The target is a cytochrome P450 from Actinomycetes.

Target sequence: MHPSSTLLDPDYRVPVPDVGDRGMAWLRSHVARFSEGPDHVRRRELVVGLLSDLDADPRPGEDPTACLLRTLGRPASFAADVASIALAYHPHLPTTPEADAAVERFVDEYGERSETVAAVICVLVQAHAGTHALIGALRDGDDRAPVPATRRIAPGGEVVEVDLADAHFGRGAHACPGEALGRRLAEAALT

Starting nanobody, numbered sequentially along the chain: QVQLVETGGGLVQAGGSLRLSCATSGFSYRFNVMGWYRQAPGKERELVASITESGTIKYADSVKGRFTISRDNAKNTISLEMNSLKPDDTAVYYCNIRHRAIKGRENWGQGTQVTVSS

Folding the sequences together gives this model.
């Protein structure tokens, strides 16, 4: 594995998929997580702005995704959609009809196909994955990174894994902006 | 309490100009959009122009090139500069602020009348 300092090297990039117009292909091509340059700056600002406004107050034992949906004023039934999208989120994974349909239900709920809606889905999906991993680590009594590694494209085009053991929420331009929220959600879920 | 106060409405002849202003207080969410809507008698309320906290602007097709929205985040105000006014622009103009993602976090002003005489 590459050291976490690799996340500070601009020559190591996140995947940037081709632009899509529907479903997972649209989502992957419009979220900050799979963007570089000006698109990343703009999309990350949407995510940070959303996170700064979320006043999540998790209840004892509450599922993190359910809490975020309640905070957004959106139906709890979207939790299954978030899970379906999470299983197909990264560009190296196959898409599924279930994930594509889930993305379209979010677009219908918000009434628009926009970077704003992509940012909402991005927050929900990444928080879902991160909090479930963090809950697992906390239950095990293990001071491990919730997500042990992340992927980058090296200057020669090969895909490398970057070790997160000393950077539990990442580093650099793509560092997780939601660590405090994620910890509060995970801790409440274990209450 | 969130308050939105519109000013600048009135009566103007066709071809004239008006500038509307809206001052907001008490809406503390960073991730928001402010805008102007209008409602003519017998019609549904329609978006005229909107502007996000980061400066992204949207206009209705019917006002493009004639109206300009601007925003001062330090003062929590927006303005609508209306030029080349037409009788069809006659309506009550409402200021609005809403959260861009959280459903139901939205506030309206009481409206200001704009009347464009032929």
């Amino acid at each position: 594995m590459h050291p976490s300092s690799t996340l500070l090297d601009p020559d190591y990039r996140v995947p940037v998929p081709d632009v899509g117009d529907r479903g997972m292909a649209w989502l992957r091509s419009h979220v900050a997580r799979f963007s570089e340059g000006p698109d990343h700056v703009r999309r990350r600002e949407l995510v940070v702005g959303l996170l700064s406004d979320l006043d999540a107050d998790p209840r004892p034992g509450e599922d993190p995704t359910a809490c975020l949906l309640r905070t957004l004023g959106r139906p709890a039934s979207f939790a299954a959609d978030v899970a379906s999208i999470a299983l197909a989120y990264h560009p190296h994974l196959p898409t599924t009809p279930e994930a594509d349909a889930a993305v379209e239900r979010f677009v219908d709920e918000y009434g628009e196909r926009s970077e704003t809606v992509a940012a909402v889905i991005c927050v929900l999906v990444q928080a879902h994955a991160g909090t479930h991993a963090l809950i697992g680590a906390l239950r095990d009594g293990d001071d491990r990174a919730p997500v042990p590694a992340t992927r980058r494209i090296a200057p020669g085009g090969e895909v490398v894994e970057v070790d997160l053991a000393d950077a539990h929420f990442g580093r650099g331009a793509h560092a997780c902006p939601g660590e405090a929220l994620g910890r509060r959600l995970a801790e409440a879920a274990l209450t | 309490q969130v308050q939105l106060v519109e000013t600048g409405g009135g009566l103007v002849q066709a071809g004239g100009s008006l500038r509307l202003s809206c001052a907001t207080s008490g809406f503390s969410y960073r991730f928001n959009v402010m805008g102007w809507y209008r409602q003519a008698p017998g019609k549904e309320r329609e978006l005229v122009a909107s502007i996000t906290e980061s400066g992204t602007i949207k206009y209705a097709d019917s006002v493009k090139g004639r109206f300009t929205i601007s925003r001062d985040n330090a003062k929590n105000t927006i303005s609508l500069e209306m030029n080349s006014l037409k009788p069809d622009d006659t309506a009550v103009y409402y200021c609005n602020i809403r959260h861009r993602a959280i459903k139901g976090r939205e506030n309206w002003g009481q409206g200001t009348q704009v009347t464009v005489s032929s």

All structures and outcomes here come from computed predictions, and none has been measured.

## Variant 1: R30L+A101P+K103L

Binder R30, in CDR1, lies against target G49, and its backbone hydrogen-bonds to target D53. In CDR3, A101 makes backbone hydrogen bonds to target R74 and Y110, while K103 pairs backbone to backbone with target L72 and rests on G73 and R74.

The variant is a far poorer predicted binder than the start and cannot be placed reliably on the target. Proline restricts the backbone and lacks an amide hydrogen, so it may disturb the bonds at 101, although any of the swaps could be responsible.

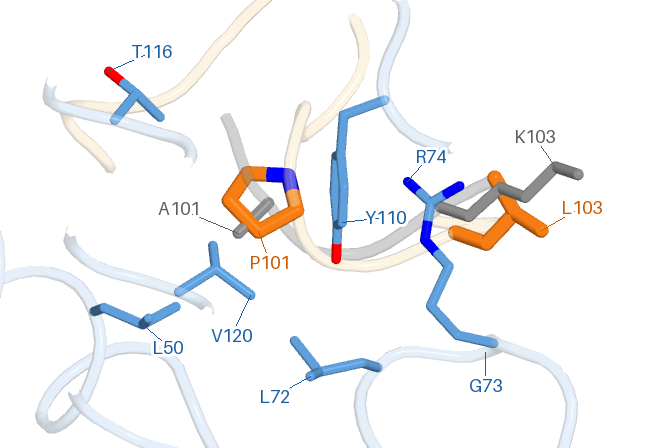
A101P and K103L near target L72, R74 and Y110, with old side chains gray, new ones orange and target residues blue. Each close-up shows one of several predicted models, with close polar atoms joined by dashes; only those that persist from model to model count as bonds in the text.

## Variant 2: A101W+I102Y

Aromatic rings replace binder A101, bonded to target R74 and Y110, and binder I102, which sits against target L54 and L72. The pair is predicted to be very harmful, and no dependable binding geometry emerges. Two large neighboring rings may not fit where the loop runs close to the target.

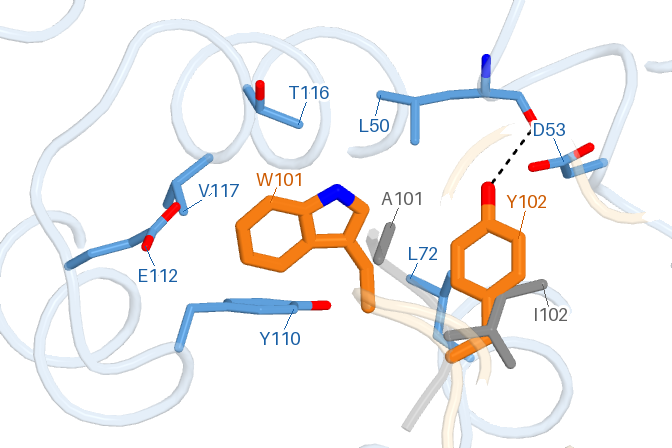
A101W and I102Y beside target L50, L72 and Y110.

## Variant 3: Y29H+H99Q+K103Y

Binder Y29 and H99 both lean on target D53, with H99 also hydrogen-bonding to it. Binder K103 runs along target L72, G73 and R74.

By the score, the result is far inferior to the start. The modelled complex is too uncertain to show new contacts. Changing two partners of target D53 at once is one possible cause, and losing the lysine is another.

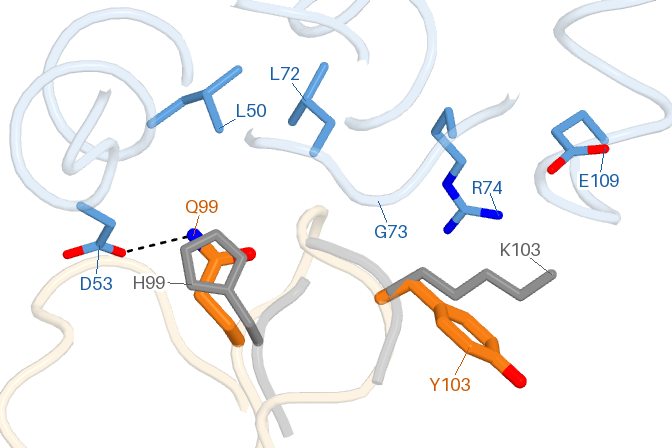
K103Y and H99Q with target D53, L72, R74 and E109.

## Variant 4: R30I+R100A

Two binder arginines are replaced: R30, which contacts target G49 and D53, and R100, which hydrogen-bonds to target T116. Together the swaps are predicted to be harmless, but they bring no gain and are not kept.

I30 still covers target G49 but lacks the backbone bond to D53, and A100 only grazes target Y110 and T116. Neither arginine seems essential, unless the two swaps offset each other.

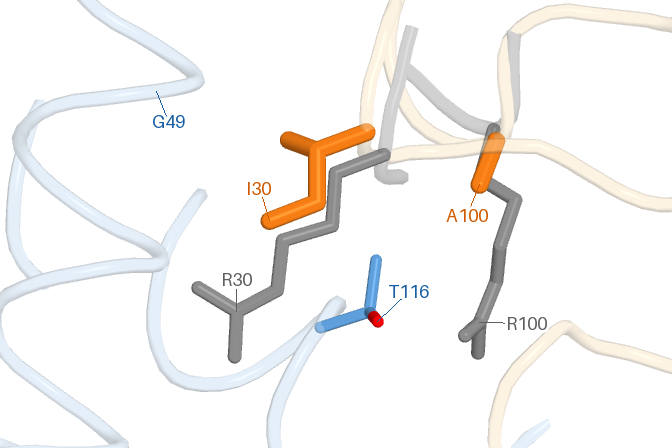
R30I and R100A near target G49 and T116, with the old binder laid onto the new pose.

## Variant 5: H99W+A101L+I102V

These swaps all fall in CDR3, where H99 bonds to target D53, A101 bonds to target R74 and Y110, and I102 meets target L54 and L72. They are expected to reduce affinity greatly, and the binder finds no convincing placement. Extra bulk at 99 and 101 may crowd the loop, while valine offers the target leucines less surface.

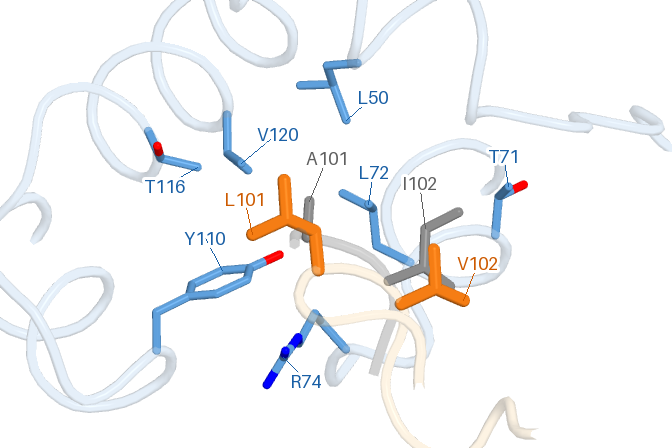
A101L and I102V among target L72, R74, Y110 and V120.

## Variant 6: Y29H+H99Y

The two binder rings that touch target D53 trade identities. Predicted binding is much poorer than for the start, with no trustworthy structure to inspect. Tyrosine holds its hydrogen-bonding group farther out than histidine does, so it may miss the aspartate from position 99, though Y29H could also contribute.

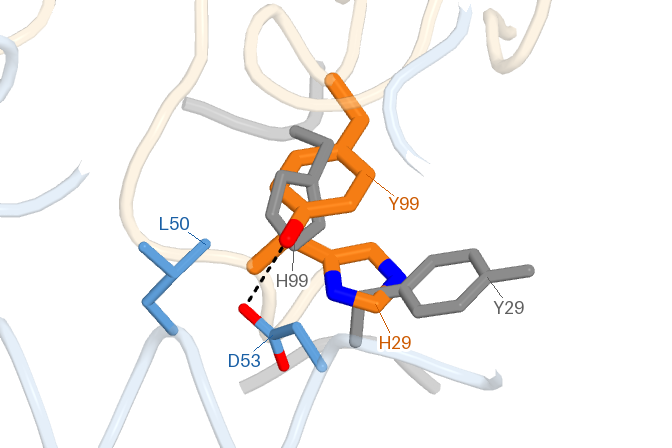
H99Y and Y29H next to target L50 and D53.

## Variant 7: Y29F+K103L

Binder Y29, against target D53, loses its hydroxyl. Binder K103, close to the similarly positive target R74, loses its charge. This variant is inferior to the start by the score.

F29 still touches target D53, and L103 retains both the backbone bond to target L72 and the packing on G73 and R74. These contacts do not explain the decline. Removing an apparent charge repulsion evidently does not guarantee a better design.

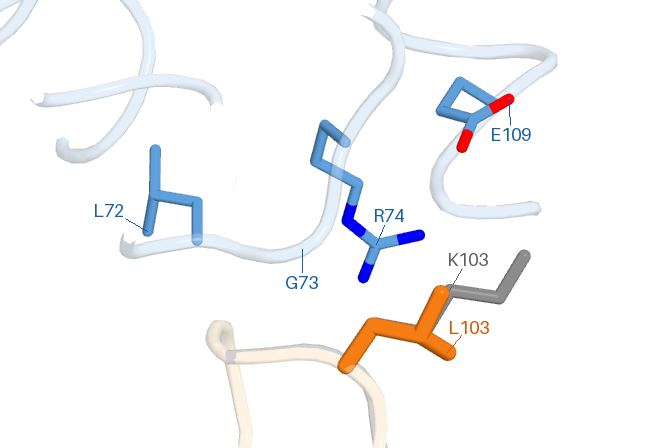
K103L alongside target L72, G73, R74 and E109.

## Variant 8: F31L+I102T

Binder F31 rests on target L46, L50 and T116 and makes a backbone hydrogen bond to D53. Binder I102 touches target L54 and L72. The variant is a better predicted binder and becomes the best design so far, carrying both swaps forward.

L31 now lies on target G49 and L50 and keeps the bond to D53, while T102 packs only against target L72. Leucine may sit more comfortably than a rigid ring on this helix, where glycine leaves a shallow surface. The two swaps are not tested separately, however.

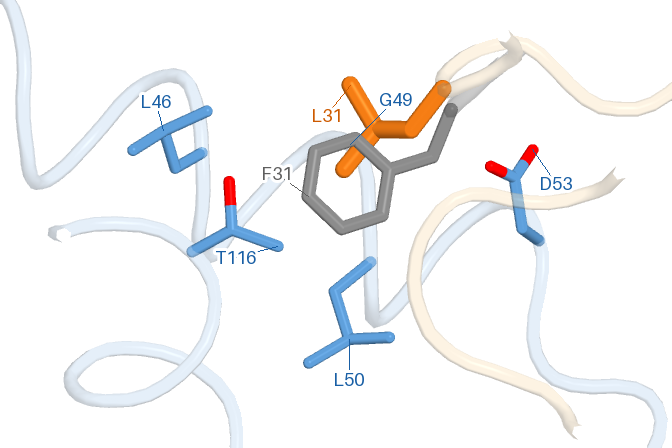
F31L against target L46, G49, L50, D53 and T116.

## Variant 9: R30P+L31R+A101G

Binder R30 and L31 cover target G49 and L50 between them, and both make backbone bonds to D53. Binder A101 bonds to target R74 and Y110.

Against the best design so far, these swaps are predicted to be severely harmful, leaving the binding mode unresolved. Each has a plausible cost: proline constrains CDR1, arginine brings charge to a nonpolar patch, and glycine loosens CDR3.

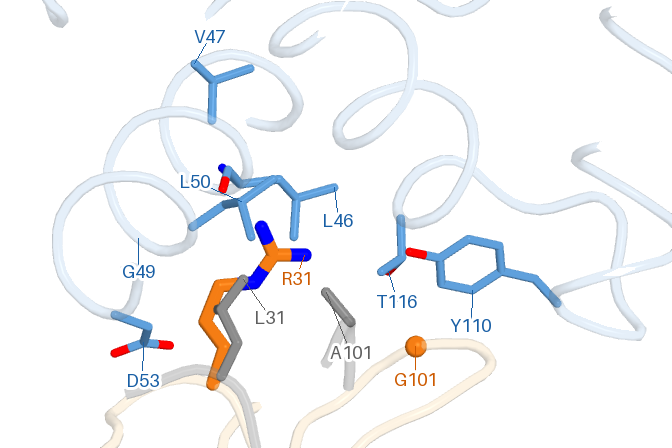
L31R and A101G near target G49, L50, D53 and Y110, with the variant laid onto the earlier design's pose.

## Variant 10: E53D+T102I+R105K

Binder T102 touches target L72. Binder E53, in CDR2, and R105, in CDR3, have no lasting contact with the target. The combination is expected to enhance affinity, and all three swaps pass into the best design so far.

The restored I102 reaches target L54 as well as L72, while the binder's D53 and K105 still make no stable contact. Better nonpolar packing at 102 is the simplest explanation, and would suggest that variant 8 gained through L31. Indirect effects of the two conservative swaps remain possible.

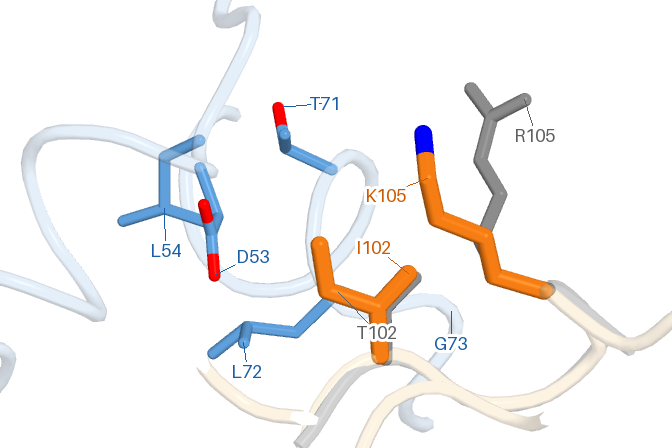
T102I and R105K with target L54, T71 and L72.

## Variant 11: R100A+K103P

Binder R100 hydrogen-bonds to target T116. Binder K103 pairs with the backbone of target L72 and, in the best design so far, also forms a salt bridge with target E109. The variant is far inferior by the score.

A100 only brushes the target. P103 touches target L72 and G73 but makes neither the backbone bond nor the salt bridge. The binder shifts, losing the backbone bonds from R30 and L31 to target D53 and from A101 to target R74, while picking up contacts with target E45, L46 and G111. Since R100A is tolerated in variant 4, proline is the likelier cause.

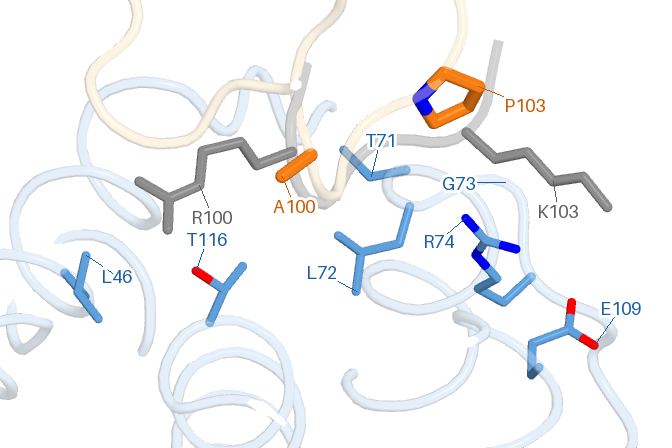
K103P and R100A near target L72, G73, E109 and T116.

## Variant 12: S28T+T52S

Binder S28 just skims target D53, and binder T52 has no regular partner on the target. Predicted binding is essentially unchanged, so the swaps are left behind.

Neither new residue makes a persistent contact, and binder Y29 stops resting on target D53. That packing may therefore contribute little.

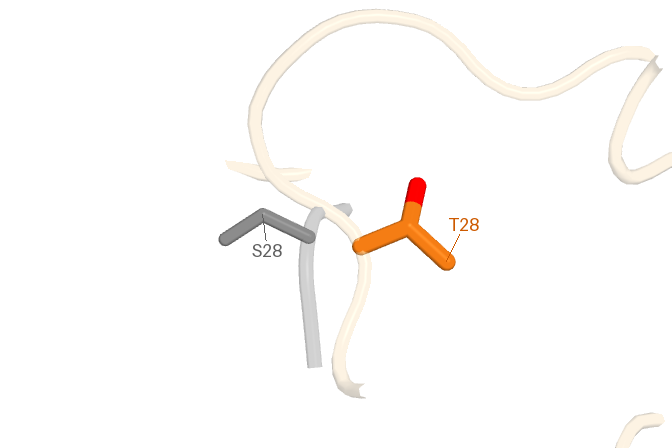
S28T, with no target residue close enough to be drawn.

## Variant 13: L31A+I102T

Both swaps shrink a nonpolar binder side chain: L31 on target G49 and L50, and I102 on target L54 and L72. A large reduction in affinity is expected, and the complex is too ill-defined to read contacts from.

Threonine at 102 is compatible with a defined interface in variant 8, where L31 is present. This suggests that alanine is too small at 31, or that the interface cannot afford to lose packing at both sites.

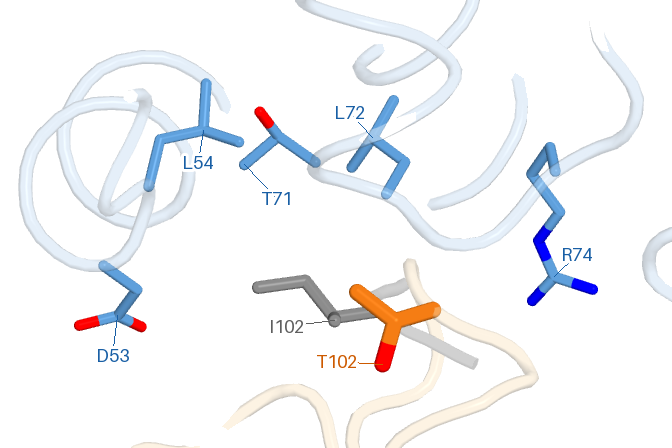
I102T beside target L54, T71 and L72.

## Variant 14: R30S+I102W

Binder R30 contacts target G49 and D53, and binder I102 lies on target L54 and L72. The result is a much poorer predicted binder.

S30 gives up target G49 but keeps the backbone bond to D53 and adds another hydrogen bond to it. W102 spreads over target D53, L54, D55, T71 and L72. The contacts alone do not explain the loss, though the large ring may shield the target aspartates from water at a cost. Touching more residues need not mean fitting better.

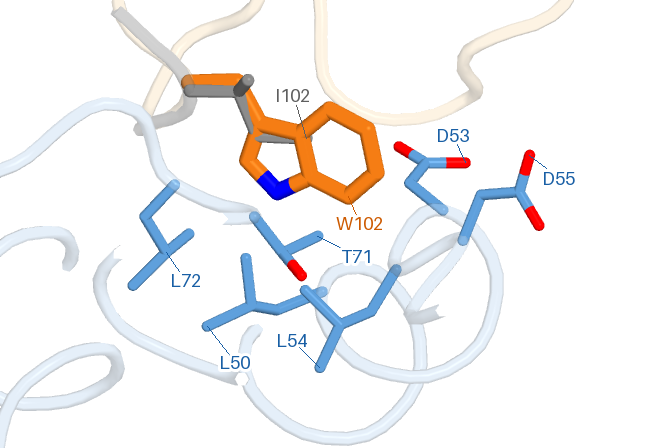
I102W with target D53, L54, D55, T71 and L72.

## Variant 15: L31I+R100S+A101S

Binder L31 sits on target G49 and L50, R100 bonds to target T116, and A101 bonds to target R74 and Y110. These swaps are predicted to be harmful.

I31 and S101 keep their predecessors' contacts, while S100 loses the hydrogen bond. Variant 4 tolerates losing that bond, so the cost may instead lie in isoleucine's different branching or in serine's polar hydroxyl.

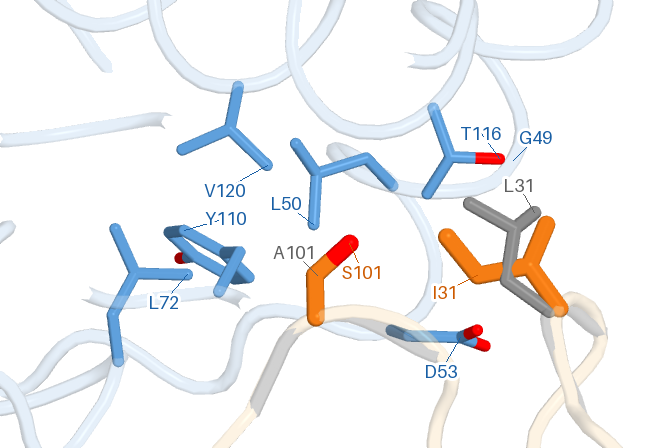
A101S and L31I near target G49, L50, D53 and Y110.

## Variant 16: A101F+I102L

Binder A101, bonded to target R74 and Y110, gains a ring, and I102, on target L54 and L72, changes shape. By the score, this is greatly inferior to the best design so far.

F101 packs against target Y110, T116, V117 and V120 without the former backbone bonds, and L102 meets target D53, L54, T71 and L72. The binder moves, gaining bonds from T56 and R100 to target E112 and from R100 to target Y110. Meanwhile, R30 and L31 lose their backbone bonds to target D53, and L31 leaves target G49. Making room for the ring probably pulls CDR1 out of position.

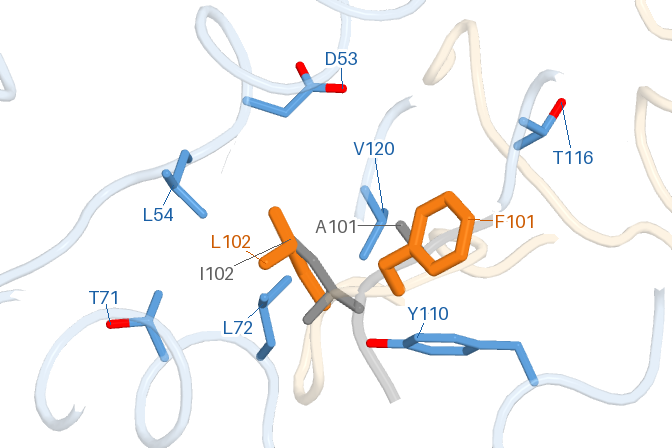
A101F and I102L among target L54, L72, Y110, T116 and V120.

## Variant 17: R30F+L31I+K58Q

Binder R30 and L31 both touch target G49 and bond to D53, while binder K58 scarcely reaches target E112. This combination is expected to reduce affinity.

F30 only grazes target D53, I31 lies on target L46 and L50, and Q58 has no consistent partner. Binder R100 gains packing on target T116, but both CDR1 backbone bonds to target D53 are gone, which may account for the decline.

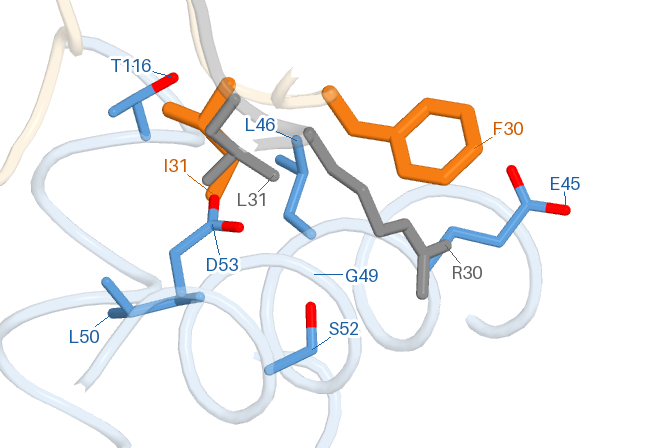
L31I and R30F beside target L46, G49, L50 and D53.

## Variant 18: A101L+I102Y

Larger side chains replace binder A101, bonded to target R74 and Y110, and I102, against target L54 and L72. The pair is predicted to be highly harmful, and no reliable arrangement of the complex results. Crowding is a reasonable inference, as in variant 2.

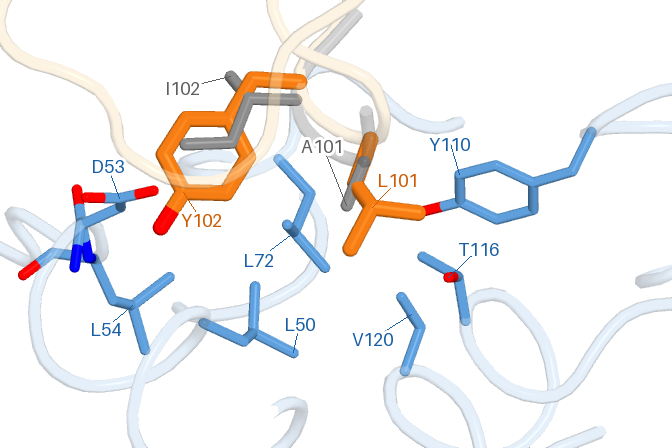
A101L and I102Y with target L54, L72, Y110 and V120.

## What the predictions favor

The best design overall is variant 10, a far better predicted binder than the start, with a confidently modelled interface. Its net changes are F31L+E53D+R105K.

Final sequence: QVQLVETGGGLVQAGGSLRLSCATSGFSYRLNVMGWYRQAPGKERELVASITDSGTIKYADSVKGRFTISRDNAKNTISLEMNSLKPDDTAVYYCNIRHRAIKGKENWGQGTQVTVSS

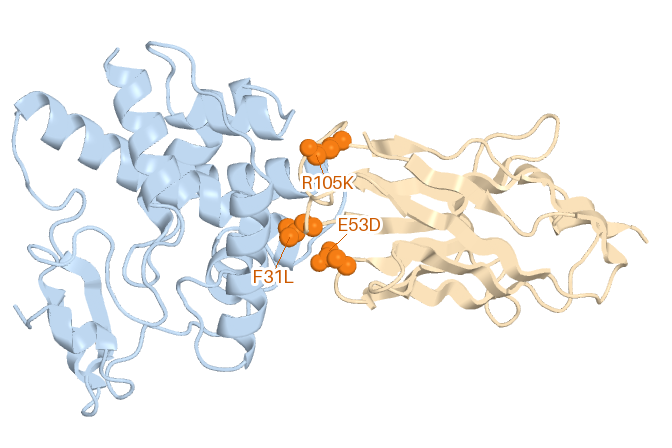
The whole final complex, with the target pale blue, the binder pale orange and side chains that differ from the start as orange spheres.

The predictions favor medium-sized aliphatic side chains on two nonpolar patches: leucine at binder position 31 against target G49 and L50, and isoleucine at 102 against target L54 and L72. Hydrogen bonds accompany this packing. Target D53 engages binder H99 and the backbone at 30 and 31, target R74 and Y110 engage the small A101, and target L72 pairs with the backbone of K103, whose positive side chain also reaches target E109.

Binder positions 28, 30, 52 and 100 accept at least some swaps. In contrast, every variant that replaces H99, A101 or K103 is a poorer predicted binder, although none of those swaps is made alone. The predictions therefore favor keeping histidine at 99, alanine at 101 and lysine at 103, and avoiding bulk at 101, aromatic rings at 102, tiny or charged residues at 31, and proline where the loop backbone bonds to the target.